Side-chain swaps in a nanobody directed at an Escherichia fergusonii cysteine-rich CPCC domain-containing protein

Target sequence: MENNSSMSGIACNACGYLVFASKEDAFFEICPVCHWQNDGKTGDQYSSCNHATPNEYKKTEIFQKQIAQIVIKSKK

Starting nanobody (VHH) sequence: QVQLVESGGGSVQAGGSLRLSCAASGQISSIDAMGWFRQAPGKEREGVAALRLSDGSTYYADSVKGRFTVSLDNAKNTVYLQMNSLKPEDTALYYCAAMEVRYLGGPPLYRKDYWGQGTQVTVSA

Backbone model:
Amino acid sequence: MENNSSMSGIACNACGYLVFASKEDAFFEICPVCHWQNDGKTGDQYSSCNHATPNEYKKTEIFQKQIAQIVIKSKK
Amino acid sequence: QVQLVESGGGSVQAGGSLRLSCAASGQISSIDAMGWFRQAPGKEREGVAALRLSDGSTYYADSVKGRFTVSLDNAKNTVYLQMNSLKPEDTALYYCAAMEVRYLGGPPLYRKDYWGQGTQVTVSA
């Protein structure tokens, strides 16, 4: 179902933000918010590219810092 | 800057094999990853396989896992896609893409700025 735009917003598998415009753009792409390389892994699936699972990555200090910085910048 | 030339496309019967090549030339030292994408008639272009050059890490779309293999020949600056057990639904125009990591005062991002012209793969039942 369309939300008044193209079928927009493909989520990063780590942070969940809708950062990609299409499946093509998301394929193997680095998330501009949390820097996770999107290689199709979700949840507790290990990603060799990122040396972690998405769930492990979300617990890191660097992940939390990146999310906090983007929220601060987007309020402008 | 970077030029990509695909070759190896063609027509095969279902169950057959093809090997696609993508030769890269130009300022290739900046390329961090290369990948294969495909577009079937009436569909959006989709990612098929990718390889990160620094460590050889690979990723495959679920629809091709176990059948397709991406590999790199560093000496020739060429990425290959070995396609086995081909199915009619694999029929598409296959593109090679090269990805640079860019740092522009923010987080690093891949940019998919370089694409080949595409090579046609047709799989008949």

The site on this CPCC protein includes strand residues Phe28, Glu29, Ile30, His35 and Gln37, loop residues such as Phe27, Pro32, Asp39 and Cys49, and helical Glu24 and Asp25. Numbering is sequential along each chain and follows no antibody scheme. All structures and binding outcomes here come from prediction, with nothing measured. Each design makes swaps in the parent, the best nanobody so far, and is compared with it.

1. Ala33Arg replaces a small CDR1 residue that rests against target Phe28. The swap is predicted to diminish binding, and no reliable pose emerges. Arginine may be too long here, or its charge may sit badly near the binder's Arg52, which touches the same ring.

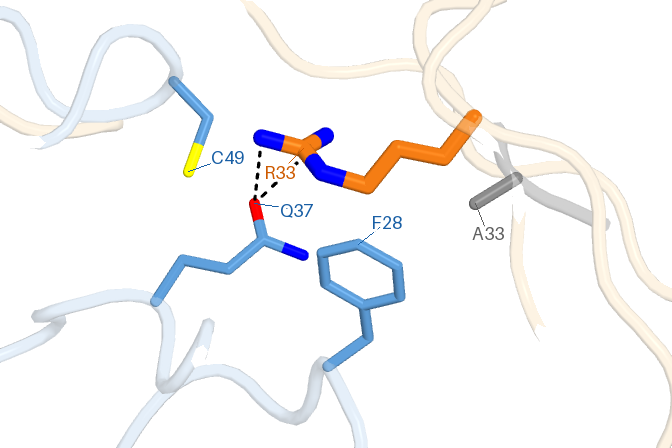
Ala33Arg near target Phe28, Gln37 and Cys49, with the old side chain gray, the new one orange and target residues blue. Throughout, dashed lines are the polar contacts of just the one model drawn; the text counts only contacts that most of the models share.

2. Tyr59Phe removes the hydroxyl from a CDR2 ring lying against target Phe27, Phe28, Asp39 and Gly40, while Pro108Gln replaces a CDR3 proline that grazes target Ile30 and His35. Predicted affinity falls. The placement is uncertain, and either the missing hydroxyl or a looser loop could be responsible.

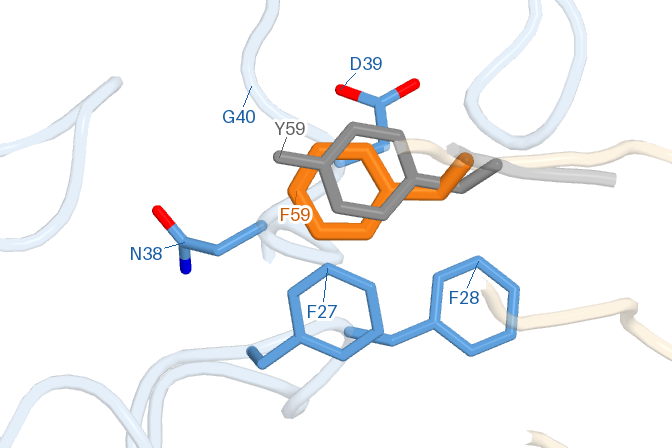
Tyr59Phe with target Phe27, Phe28, Asp39 and Gly40.

3. Tyr59Trp alone enlarges the ring covering that same target patch. This design comes out behind in the prediction, without a dependable pose. The shape of the side chain probably matters beyond its being aromatic.

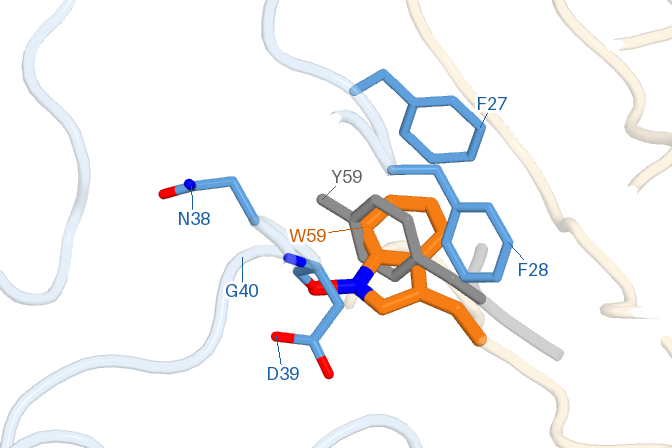
Tyr59Trp beside target Phe27, Phe28, Asp39 and Gly40.

4. Arg52Asp accompanies Pro107Asn. In CDR2, Arg52 lies against target Phe28 and Cys49 and hydrogen-bonds to Gln37 and the Cys49 backbone; in CDR3, Pro107 touches target Pro32 and His35. Predicted binding is weaker, and the pose is unresolved. Short, acidic aspartate is unlikely to reproduce arginine's bonds, though the proline swap may contribute.

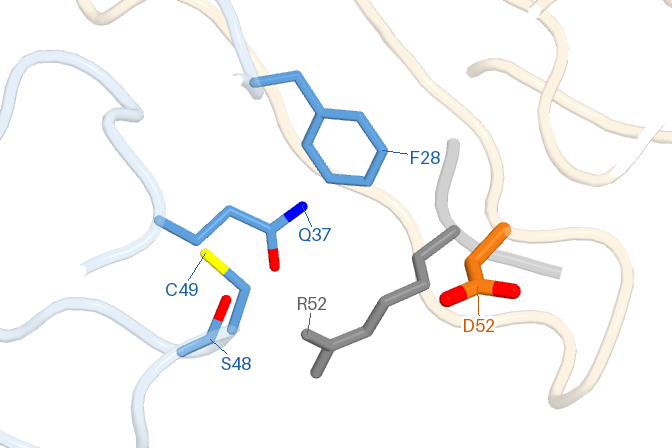
Arg52Asp with target Phe28, Gln37 and Cys49.

5. Arg52Phe and Pro107Thr replace the same residues, the arginine bonded to target Gln37 and Cys49 and the proline beside target Pro32. The pair is predicted to impair binding, and no trustworthy complex forms. Phenylalanine offers packing surface but no side-chain hydrogen bonds, a plausible cost that cannot be separated from the threonine's.

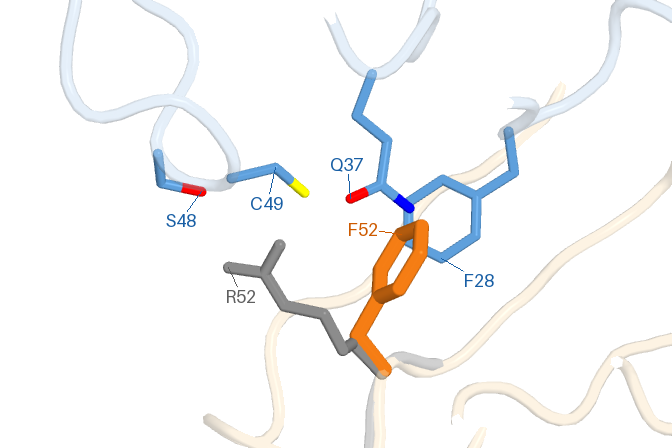
Arg52Phe, overlaid on the parent's pose, near target Phe28, Gln37 and Cys49.

6. Arg52Lys keeps the positive charge facing target Gln37 and Cys49, and Leu109Pro replaces a CDR3 leucine touching target Pro32. The design falls behind in the prediction and has no settled pose. Lysine lacks arginine's flat, multiply bonding guanidinium group, but proline could also distort the loop.

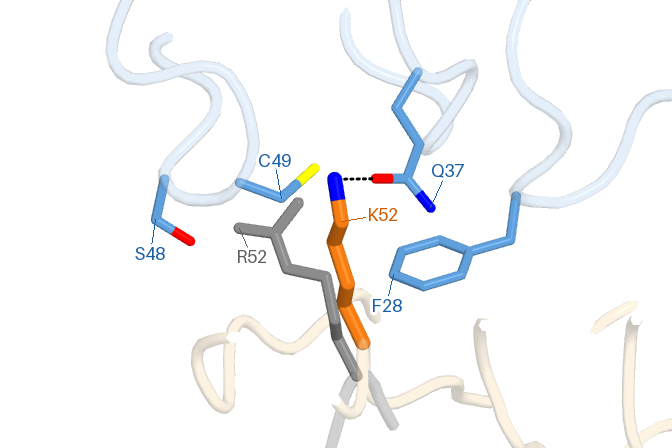
Arg52Lys beside target Phe28, Gln37 and Cys49.

7. Arg52Ser alone shortens the side chain that reaches target Phe28, Gln37 and Cys49. Predicted affinity falls, again with an uncertain pose. This isolates the loss to position 52 and suggests that arginine's reach and hydrogen bonding help seat the nanobody.

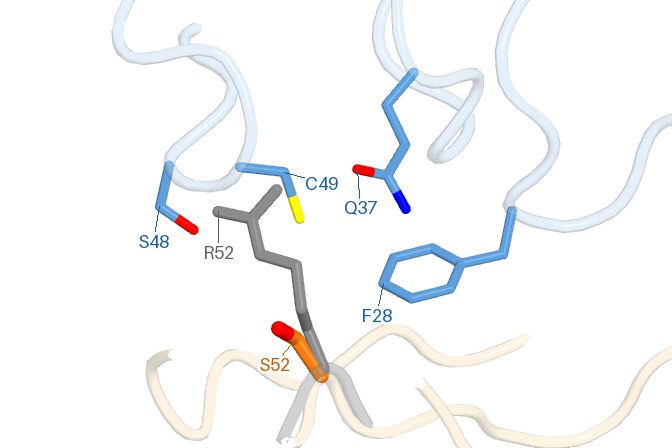
Arg52Ser, superimposed on the parent's pose, with target Phe28, Gln37 and Cys49.

8. Leu109Thr alters the contact with target Pro32, and Tyr110Lys replaces its CDR3 neighbour. Tyr110 lies along target Phe28, Glu29, Ile30 and Gln37, hydrogen-bonding to Gln37 and, through its own backbone, to Glu29. Predicted binding is weaker. No pose can be trusted, although losing two broad packing surfaces is a possible cause.

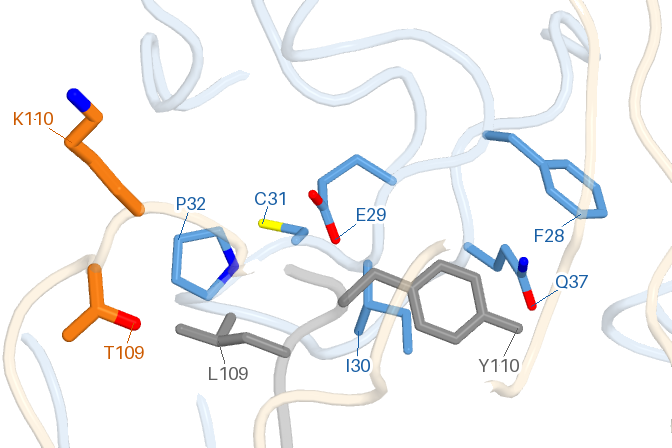
Tyr110Lys and Leu109Thr, placed on the parent's pose, along target Phe28 to Pro32 and Gln37.

9. Ala33Leu adds branched, nonpolar bulk against target Phe28, and Pro107Thr replaces the proline beside target Pro32 and His35. Together they are predicted to diminish binding. With no reliable structure, neither swap can be singled out, and the starting sequence remains the parent.

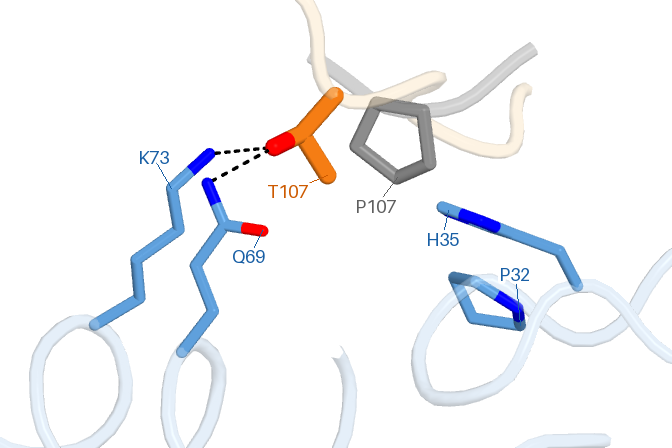
Pro107Thr near target Pro32 and His35.

10. Pro107Ile puts a branched hydrocarbon where proline meets target Pro32 and His35. Predicted binding is essentially unchanged, and the swap is not kept. Isoleucine retains the Pro32 contact but loses His35, suggesting that neither that contact nor the proline ring is essential.

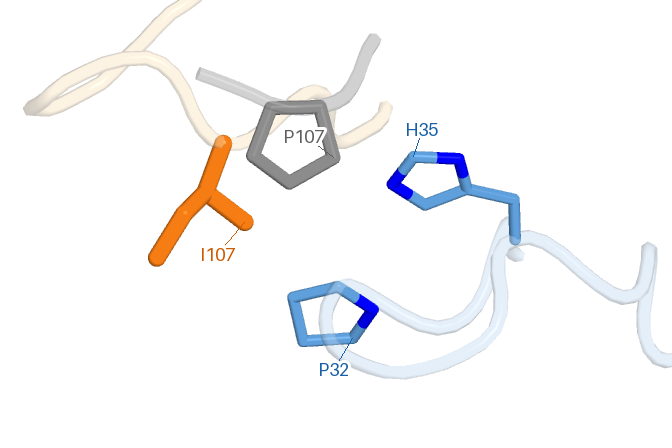
Pro107Ile with target Pro32 and His35.

11. Ser57Tyr enlarges a CDR2 residue touching target Cys49, and Tyr110Arg replaces the ring along target Phe28 to Ile30. Predicted affinity rises, making this the new parent. Tyr57 adds contact with target Phe28 and hydrogen-bonds to Asp39. Arg110 preserves the bonds to target Glu29 and Gln37 and adds one to the Phe28 backbone. Binder Lys112 gains packing on target Glu24 and Phe27, while Arg52 releases Cys49. The added hydrogen bonds may explain the gain, but neither swap is isolated.

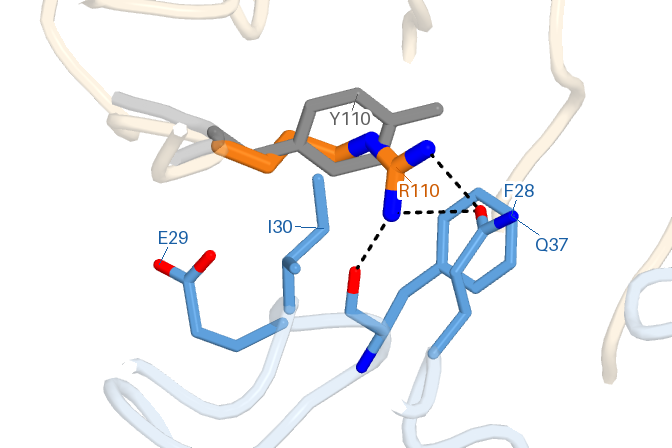
Tyr110Arg against target Phe28, Glu29, Ile30 and Gln37.

12. Leu109Ile reshapes the residue touching target Pro32, while Arg110Tyr reverts the arginine bonded to the target's Phe28 backbone and Gln37. The combination is predicted to impair binding. Ile109 still touches Pro32, but Tyr110 makes neither bond, and binder Ala33 and Lys112 lose target Phe28 and Phe27, respectively. This points toward arginine at 110, without ruling out a cost from isoleucine.

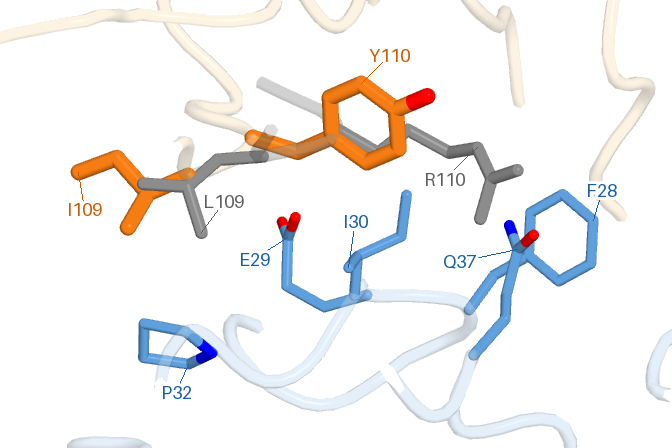
Arg110Tyr and Leu109Ile with target Phe28, Glu29, Ile30, Pro32 and Gln37.

13. Ala33Gln lengthens the residue against target Phe28, and Leu109Phe enlarges the one against target Pro32. The design comes out ahead in the prediction, and both swaps carry forward. In a shifted pose, Gln33 keeps the Phe28 packing and hydrogen-bonds to its backbone and to target Gln37, while Phe109 has no consistent partner. Binder Arg52 regains Cys49, Tyr57 loses its bond to Asp39, Tyr59 leaves Gly40, and Lys65 moves away from the like-charged target Lys41. Glutamine's neutral amide seems suited to the exposed strand, though the credit cannot be divided.

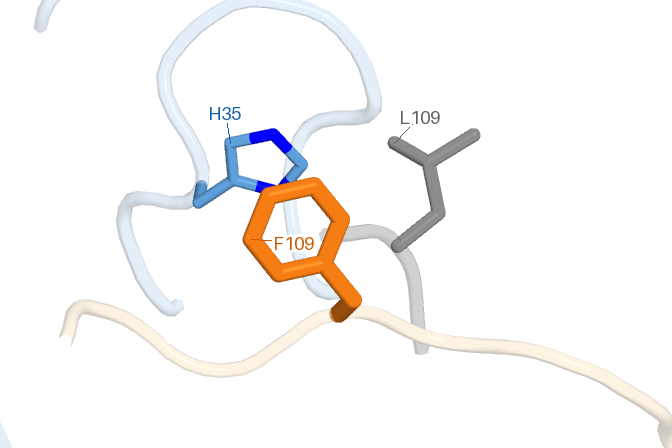
Leu109Phe near target His35, with the previous binder superimposed on the new pose.

14. Gln33Tyr replaces the amide bonded to the target's Phe28 backbone and Gln37, and Tyr57Ser removes a ring touching target Phe28 and Cys49. Predicted binding is much weaker, and no credible pose remains. A rigid ring at 33 may crowd the strand while forfeiting the amide's bonds, but this pair alone cannot establish that.

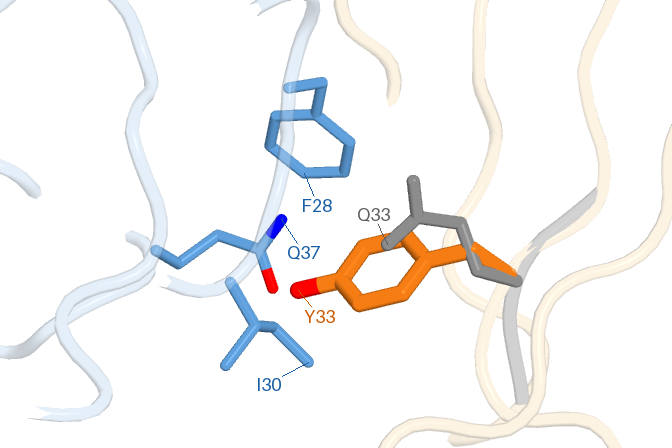
Gln33Tyr, overlaid on the parent's pose, beside target Phe28, Ile30 and Gln37.

15. Tyr59Trp is made in the current parent, where the tyrosine contacts target Phe27, Phe28 and Asp39. Predicted affinity falls sharply. Tryptophan keeps Phe28 and Asp39 and reaches target Gln37, but loses Phe27. As in design 3, the larger ring appears to fit this patch poorly.

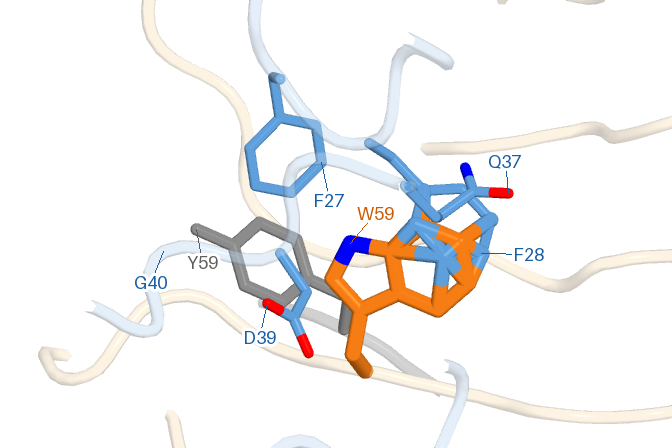
Tyr59Trp among target Phe27, Phe28, Gln37, Asp39 and Gly40.

16. Met99His changes a CDR3 residue that only brushes target Glu29. The prediction is about level, so methionine stays. His99 hydrogen-bonds to Glu29, but the pose shifts and binder Arg52 stops packing against target Cys49. The gain and loss may cancel.

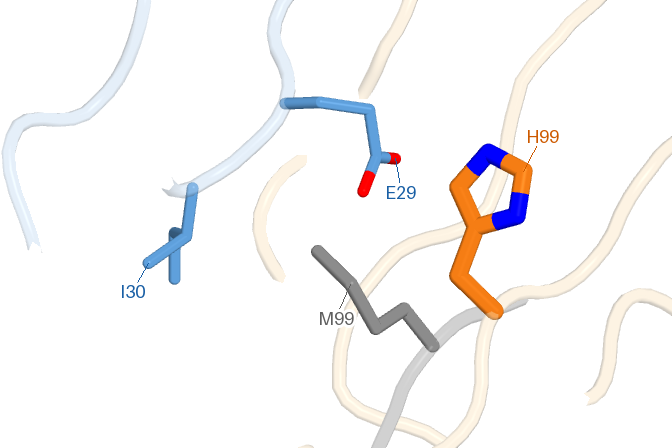
Met99His near target Glu29 and Ile30.

17. Tyr57Ser alone removes the ring touching target Phe28 and Cys49. The swap is predicted to boost binding and is kept. Serine retains only Cys49, so these contacts do not explain the gain; tyrosine, no longer bonded to target Asp39, may have become unhelpful bulk. The result also implicates Tyr33 in the loss in design 14.

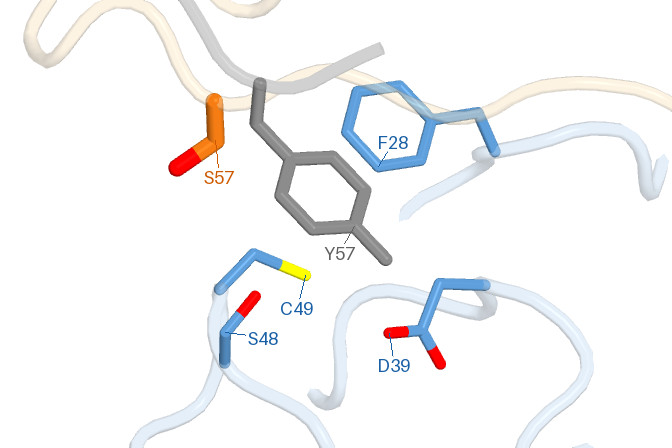
Tyr57Ser with target Phe28, Asp39 and Cys49.

Design 17 is the best overall. It differs from the start by Ala33Gln, Leu109Phe and Tyr110Arg, has a confidently modelled interface, and is predicted to bind far more strongly.

Final sequence: QVQLVESGGGSVQAGGSLRLSCAASGQISSIDQMGWFRQAPGKEREGVAALRLSDGSTYYADSVKGRFTVSLDNAKNTVYLQMNSLKPEDTALYYCAAMEVRYLGGPPFRRKDYWGQGTQVTVSA

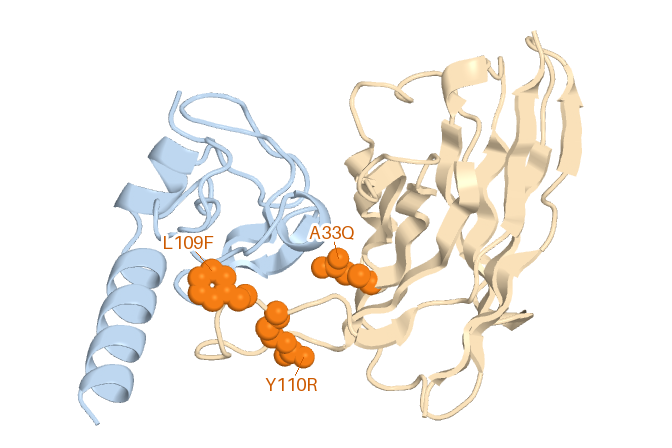
The final complex, with the target pale blue, the binder pale orange and side chains that differ from the start as orange spheres.

The predictions favor a binder that surrounds target Phe28 with Gln33, Ala50, Arg52 and Tyr59. Position 33 appears to suit a neutral amide that bonds to the strand backbone, position 52 an arginine reaching target Gln37 and Cys49, and position 59 a tyrosine spanning target Phe27 to Gly40. With Gln33 and Phe109 present, small serine is preferred to tyrosine at 57.

The target's acidic residues are met by positive side chains. In the final model, binder Arg45 pairs with Glu24, Arg111 with Glu24 and Asp25, and Arg102 and Lys112 with Glu29, while framework Phe37 and Trp115 pack against Glu24. CDR3 sits differently than at the start: Leu104 touches target His35 and Gln66, and Phe109 lies along target Leu18 to Ala21, bonding backbone to backbone with Val19. Arg110 belongs to the favored sequence but shows no contact in this model, so its role is uncertain.

The predictions argue against shortening Arg52 to serine, against tryptophan at 59, and against arginine or probably tyrosine at 33. Other replacements of Arg52 also fare poorly, though only paired designs test them. Added hydrogen bonds or bulk appear useful only when the surrounding fit benefits too.